# Side-chain chemistry of a minibinder for a Haloferax ArsR regulator

The site on this ArsR family transcriptional regulator from Haloferax mixes two kinds of chemistry. Leucines, an isoleucine and a phenylalanine offer a greasy helical surface, bordered by acidic and polar side chains and a C-terminal loop. A binder has to cover the hydrocarbon without stranding polar groups away from water. All structures and outcomes described here come from model predictions, and none from experiment.

Target sequence, possibly a single domain: MARETLDHETTTRTSRIDDVFEALSNPYRRQLLFALEERNRTRNGSFAPFEVFTEGRDDDGDGVDSTQIELVHVHLPKLSNLGFIDWNRETNEISTGSEWNEIEPLLQLLLTHRDELPVG

Starting binder: HKEKEEEEKIKRRKRRLRKIMKLFMKWLESNFGDEDDPEFRETIAFLEDKLEKIDDFSPEELRKTFKRLRKLILKFLAKYGKKNQ

Modelled complex:
Amino acid sequence: MARETLDHETTTRTSRIDDVFEALSNPYRRQLLFALEERNRTRNGSFAPFEVFTEGRDDDGDGVDSTQIELVHVHLPKLSNLGFIDWNRETNEISTGSEWNEIEPLLQLLLTHRDELPVG
Amino acid sequence: HKEKEEEEKIKRRKRRLRKIMKLFMKWLESNFGDEDDPEFRETIAFLEDKLEKIDDFSPEELRKTFKRLRKLILKFLAKYGKKNQ
């Protein structure tokens, strides 16, 4: 009686697929993950997540504060809980998480503006 | 030779596209399969058609399918986000 017929435990792969698409279902989360993918491919590094949303902006701060609030309270916790990022709260930096290999192929498809995927 | 290199690149792109289409179709069935959504049914039909034919795609057909697949994935990601906010 240690195991039933795949009811609750063996749908892990389907659950993993749902987690991947859940992470990608929000534009801010996509931007964070795209930035991680690009930096992971071209140079090493964690980075402060707020940097993704301040580049090229010339605002006096209010829009930036609203985005930062949403990042800190919604998006970073979700991505961290799903395992796709590692969020170091002491340094306020993110890097790839233990489940990164599960989401990277779809990131590569969504990121490229050409119709080719990197070999990887 | 150059022609062999290009053919190997096309084969790799076909394998990757096939894998992504299968993952997307599985996710669609799990999350939209109980809904009366014509876009879901059309997308499944599109994916099944492309999966059947992909071994014979030209590079142009690959490029067009990739571009459309990207748009479809983004469309259903938006639908999913609204359902699960």

The 85-residue binder meets the target with helices 1 and 3. A script chooses the replacements, and each candidate is built on and compared with the template, the best design so far. Replacements are always in the binder, and the residues they touch belong to the target.

## The leucine surface and its C-terminal edge

The first candidate changes Arg16 to Trp, Ile20 to Leu, Ser30 to Gln and Leu77 to Val. Arg16 touches target Leu117 and hydrogen-bonds to the Pro118 backbone, Ile20 rests on Leu109, Ser30 has no steady partner, and Leu77 covers Phe21, Leu24 and Ser25. Computed binding goes down sharply. The model cannot place this binder reliably, so the cause stays unknown and the starting design remains the template.

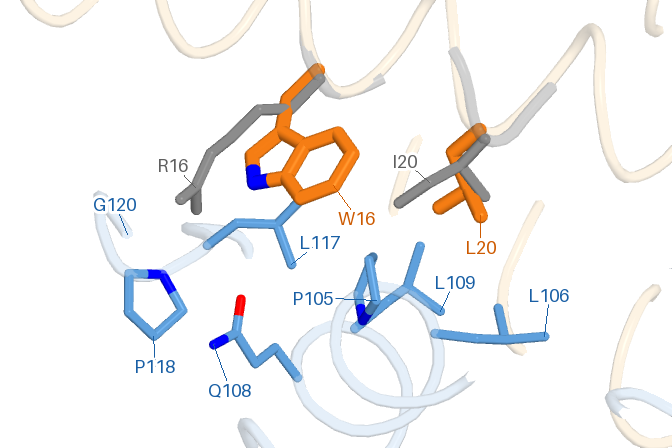
Arg16 to Trp and Ile20 to Leu, overlaid on the earlier pose near target Pro105, Leu109 and Leu117, with old side chains gray, new ones orange and target residues blue. The close-ups each come from a single predicted structure, whose polar contacts are dashed; the text follows the consensus of the predictions, so the two can differ.

Next come Arg13 to Tyr, Trp27 to Phe, Arg70 to Val and Ile73 to Met. Arg13 forms a salt bridge with target Glu116, and Trp27 lies on Asp18 and Phe21. Arg70 contacts Leu109 and Leu110, hydrogen-bonding to the latter's backbone, while Ile73 touches Leu106 and Leu110. The result is a large predicted loss. Again no dependable complex emerges, and no single replacement can be blamed.

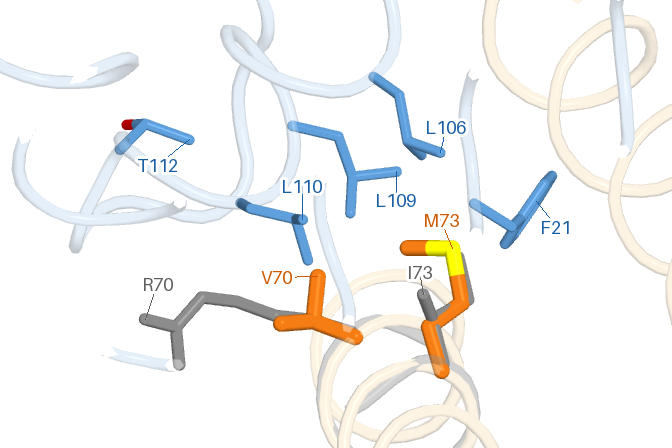
Arg70 to Val and Ile73 to Met, overlaid on the earlier pose beside target Leu106, Leu109 and Leu110.

Another candidate pairs Trp27 to Phe with Phe66 to Ser. Trp27 covers target Asp18 and Phe21, and Phe66 spreads over Leu109, Asp115, Glu116 and Leu117. The modelled interface improves, and this becomes the template. Phe27 keeps the Phe21 contact, while Ser66 only grazes Leu109 and His113. Binder Ile20 now reaches Leu106 and Leu23 reaches Phe21, although Arg70 leaves Leu109 and Leu77 leaves Ser25. Taking bulky rings away from acidic residues may let the helices settle differently, but the two effects are not separated.

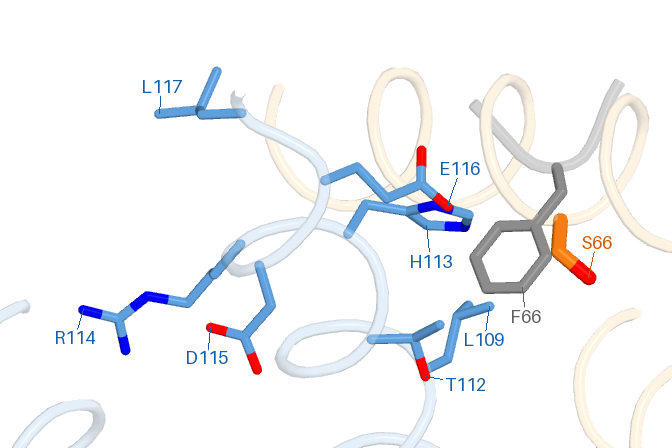
Phe66 to Ser beside target Leu109, His113, Asp115 and Glu116.

Arg16 to Met is then tried with Lys67 to Arg. In the current template, Arg16 hydrogen-bonds to target Gln108, and Lys67 lies against His113 with a backbone hydrogen bond. The pair is computed to be unfavorable and is dropped. Met16 rests on Pro105, and Arg67 forms a salt bridge with Glu116. Position 16 may prefer a polar side chain, though this candidate alone cannot show that.

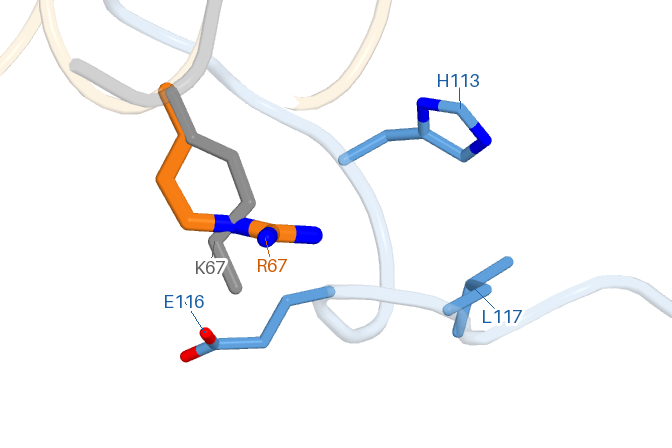
Lys67 to Arg near target His113, Glu116 and Leu117.

## The face around target Ile17 and Phe21

The next replacements are Ile20 to Met and Asn31 to Trp. Ile20 sits among target Pro105, Leu106 and Leu109, and Asn31 hydrogen-bonds to Asp18. By the model, this candidate is far less likely to bind. No trustworthy pose is found. Either losing a compact branched side chain or putting a large ring beside a carboxylate could be responsible.

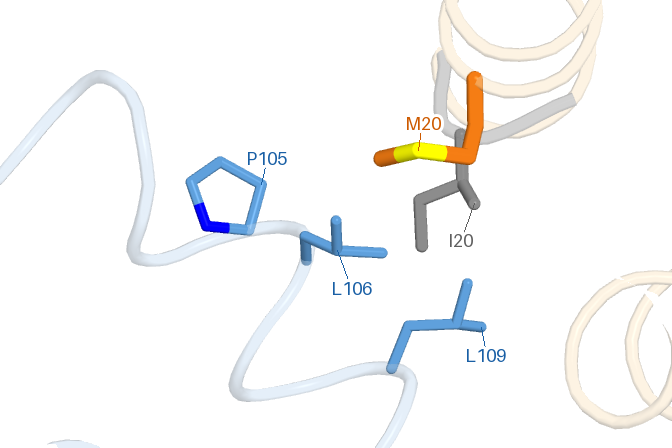
Ile20 to Met beside target Pro105, Leu106 and Leu109.

Ile20 to Met appears again, with Leu23 to Phe, Phe24 to Pro and Leu69 to Lys. Besides the Ile20 contacts, this involves Leu23 on target Ile17 and Phe21, Phe24 on Phe21, and Leu69 on Leu109. Predicted binding falls steeply, leaving the template unchanged. The binder has no reliable placement. Proline disrupts helices and lysine brings charge to a greasy contact, so both are plausible causes.

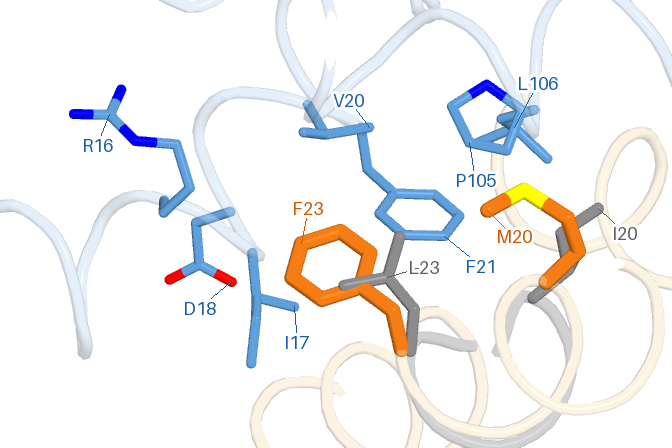
Leu23 to Phe and Ile20 to Met, overlaid on the earlier pose near target Ile17, Phe21 and Leu106.

Lys26 to Val and Asn31 to Tyr alter a contact with target Ile17 and the hydrogen bond to Asp18, respectively. The modelled interface deteriorates greatly, and neither is kept. Yet Val26 still touches Ile17, and Tyr31 both hydrogen-bonds to Asp18 and lies against it. The contacts do not explain the loss, though it is the second to involve an aromatic residue at position 31.

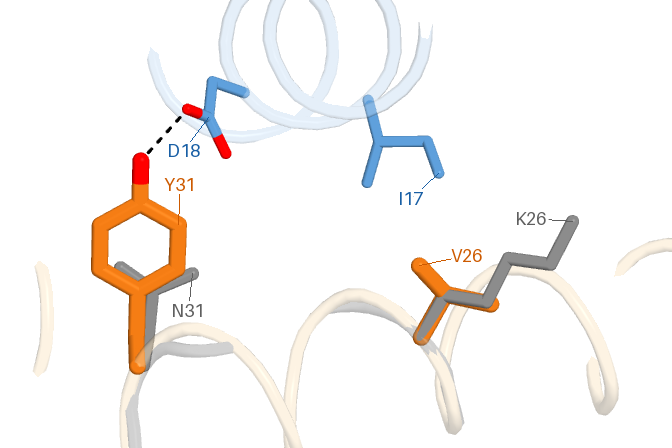
Lys26 to Val and Asn31 to Tyr beside target Ile17 and Asp18.

On helix 3, Ile73 to Ala accompanies Tyr80 to Trp. Ile73 rests on target Leu106, and Tyr80 on Glu22. Computed binding goes down, so the template stays. Trp80 adds Phe21 and binder Arg70 regains Leu109, but Ala73 hardly reaches Leu106 or Leu110. Binder Ile20, Leu23 and Lys26 also lose Leu106, Phe21 and Ile17, respectively. A gap at position 73 or extra bulk at 80 may unseat helix 1.

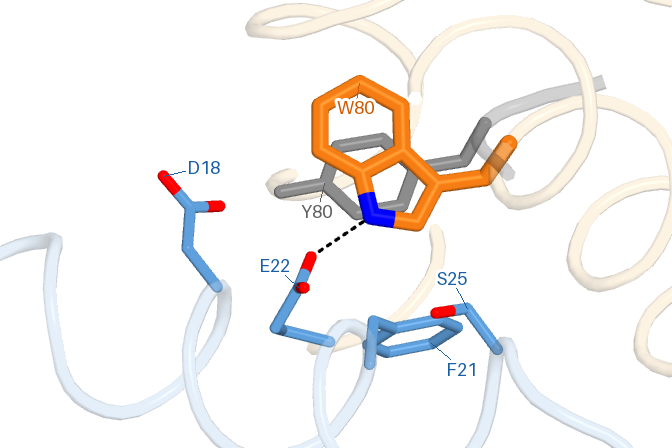
Tyr80 to Trp near target Phe21, Glu22 and Ser25.

The following candidate changes Leu23 to Met and Ser30 to Arg. Leu23 touches target Ile17 and Phe21, whereas Ser30 has no steady contact. This is a predicted gain, and both replacements enter the template. Met23 shifts to Val20, Arg30 lies on Thr14 and forms a salt bridge with Asp18, and binder Leu77 recovers Ser25. The new charge pair is an attractive explanation, although methionine's flexibility may also contribute.

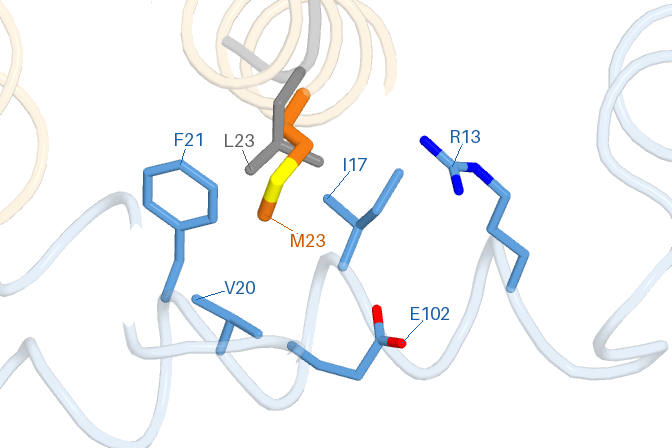
Leu23 to Met near target Ile17, Val20 and Phe21.

## The periphery and the rims

Glu7 to Pro and Pro59 to Leu affect positions with no steady target contact. Computed binding is essentially unchanged, and the template is retained. Neither new residue engages the target, which probably explains the indifference.

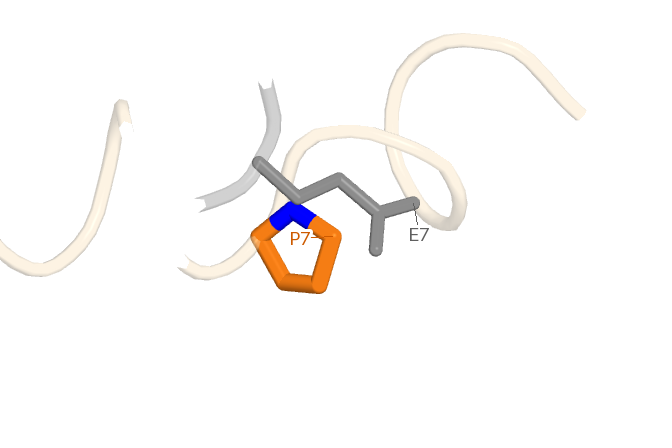
Glu7 to Pro, with the old binder overlaid on the new pose and no target residue close enough to draw.

Lys26 to Ile comes with Ser66 to Thr. Lys26 touches target Ile17 and sits near the like charge of target Arg13, while Ser66 touches His113. The prediction stays about level, so neither is adopted. Ile26 keeps Ile17 without the repulsion, and Thr66 contacts Leu109. Binder Leu69 and Ile73 lose Leu109 and Leu106, however, so gains and losses may cancel.

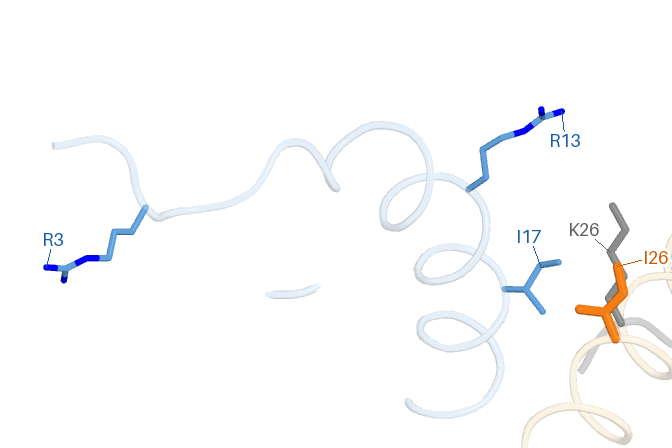
Lys26 to Ile near target Arg13 and Ile17.

Arg16 to Lys is combined with Phe27 to Met. Arg16 touches target Pro105 and hydrogen-bonds to Gln108, and Phe27 lies on Phe21. The model finds this candidate less likely to bind, and it is set aside. Lys16 keeps the hydrogen bond but not Pro105. Met27 touches Ile17 and Phe21, while binder Met23 gains Ile17 and Tyr80 gains Phe21. Despite the wider contact, a flexible chain may suit Phe21 less well than a ring does.

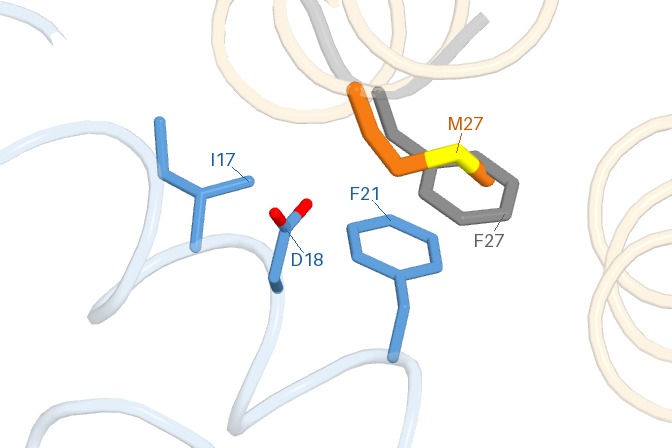
Phe27 to Met beside target Ile17, Asp18 and Phe21.

Arg16 to Lys recurs with Arg63 to Asp. Arg16 has the same partners, and Arg63 only brushes target His113. There is no clear predicted change, and the template stands. Lys16 again bonds to Gln108, and Asp63 has no steady partner. Lysine thus seems tolerated, which points toward Met27 as the cause of the previous loss.

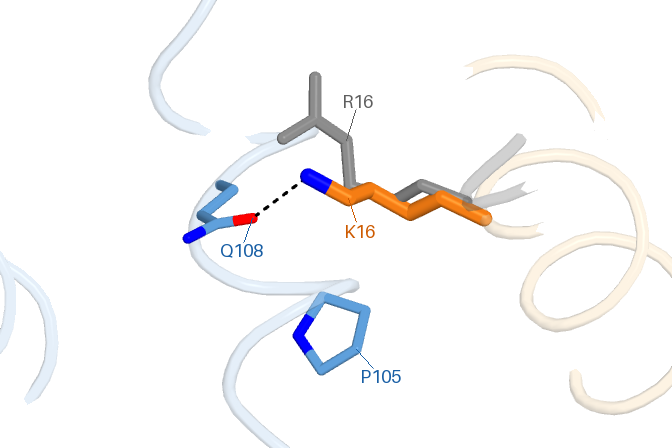
Arg16 to Lys beside target Pro105 and Gln108.

## The target's C-terminal segment and the flanking helix

One candidate carries Arg16 to Ala, Lys19 to Leu, Leu69 to Glu and Arg70 to Trp. Arg16 contacts target Pro105 and Gln108, Lys19 skims Asn101 and Pro105, and Leu69 rests on Leu109. Arg70 lies along Leu110, His113 and Arg114, hydrogen-bonding to the Leu110 backbone. The set is computed to be strongly unfavorable and is discarded. The binder shifts: Trp70 meets Phe34, Leu110 and His113, Ala16 and Glu69 scarcely reach Leu109, and Leu19 has no steady contact. Binder Ile73 and Leu74 lose Leu106 and Leu110. Bulk at 70 and charge at 69 may together displace helix 3.

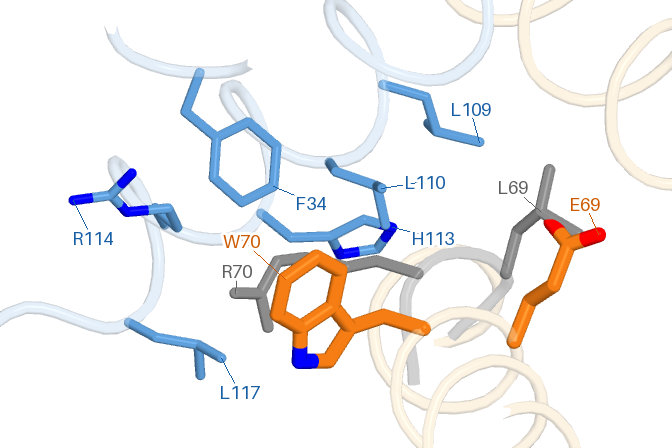
Arg70 to Trp and Leu69 to Glu near target Phe34, Leu109, Leu110 and His113.

Next are Lys67 to Arg, Arg70 to Ala, Leu74 to Tyr and Ala78 to Val. Lys67 now forms a salt bridge with target Glu116, Arg70 has the contacts just described, Leu74 touches Leu110, and Ala78 has no steady partner. Computed binding goes up, making this the template. Arg67 keeps the salt bridge and adds His113, including a backbone hydrogen bond. Ala70 fits against Leu109 and His113. Tyr74 reaches target Arg30, Leu117 and Pro118 and hydrogen-bonds to the Pro118 backbone, while Val78 grazes target Arg30.

Elsewhere in the binder, Ser66 hydrogen-bonds to His113, Met23 gains Ile17, Tyr80 gains Phe21, and Leu77 loses Ser25. A small residue at 70 may let the target's C-terminal segment close in while tyrosine holds the loop, but no replacement is isolated.

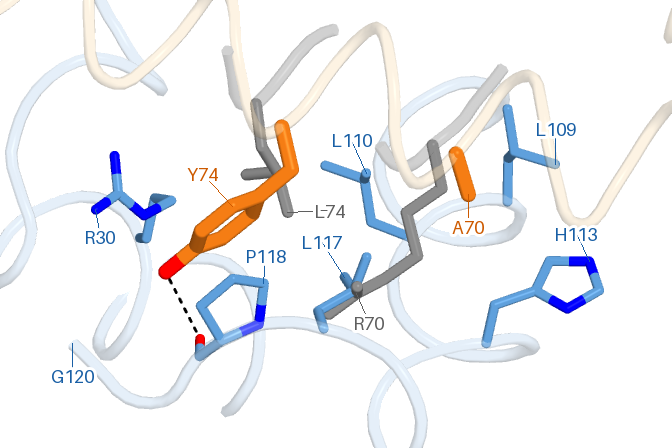
Arg70 to Ala and Leu74 to Tyr among target Arg30, Leu109, His113, Leu117 and Pro118.

Arg16 to Gln, Met25 to Lys, Phe27 to Trp and Arg41 to Glu follow. Arg16 hydrogen-bonds to target Gln108, Phe27 touches Phe21, and the other two have no steady contact. The modelled interface is about as good as before, and the template is kept. Gln16 rests on Pro105, Trp27 covers Ile17 and Phe21, and Lys25 and Glu41 stay unengaged. Binder Tyr80 moves from Phe21 and Glu22 to Ser25. The Gln108 bond appears dispensable here, and either ring seems acceptable at 27.

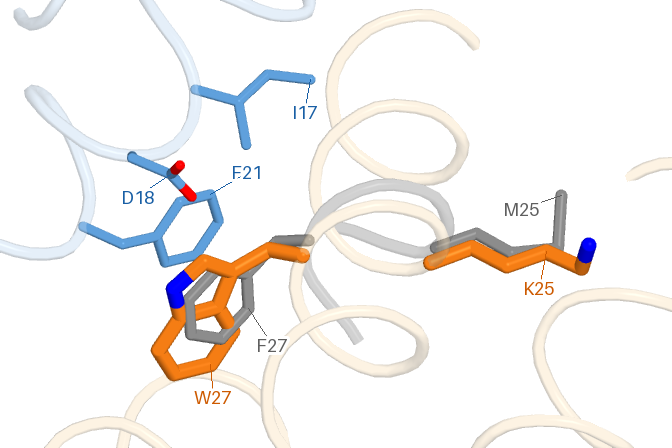
Phe27 to Trp and Met25 to Lys, with target Ile17, Asp18 and Phe21.

## The whole interface

The best design carries Met23, Phe27, Arg30, Ser66, Arg67, Ala70, Tyr74 and Val78. It is predicted to be far more likely to bind than the starting design, and its interface is modelled with confidence.

Final binder: HKEKEEEEKIKRRKRRLRKIMKMFMKFLERNFGDEDDPEFRETIAFLEDKLEKIDDFSPEELRKTSRRLAKLIYKFLVKYGKKNQ

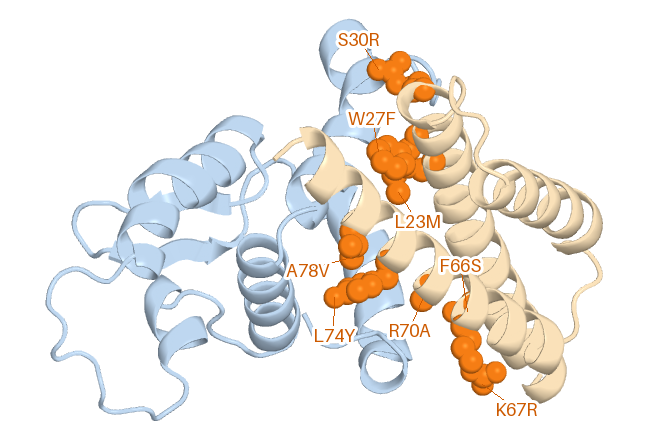
The final complex, with the target pale blue, the binder pale orange and side chains that differ from the start as orange spheres.

## What this target wants

The predictions favor a hydrophobic center. Binder Ile20, Leu69 and Ile73 cover the patch formed by target Pro105, Leu106 and Leu109. Met23, Phe24, an aromatic residue at 27, Leu77 and Tyr80 surround target Phe21.

At the rims, they favor complementary polar groups: binder Arg30 and Asn31 at target Asp18, Arg67 at Glu116, and a polar side chain at 16. Small residues at binder 66 and 70 suit the His113 region, and Tyr74 offers both a ring and a hydrogen-bond donor to the C-terminal loop.

Predicted losses accompany aromatic residues at binder 31, nonpolar residues at 16, replacement of Ile20 or Ile73, proline at 24, charge at 69, methionine at 27 and tryptophan at 70. All were tested alongside other replacements, so they are cautions whose individual effects remain uncertain.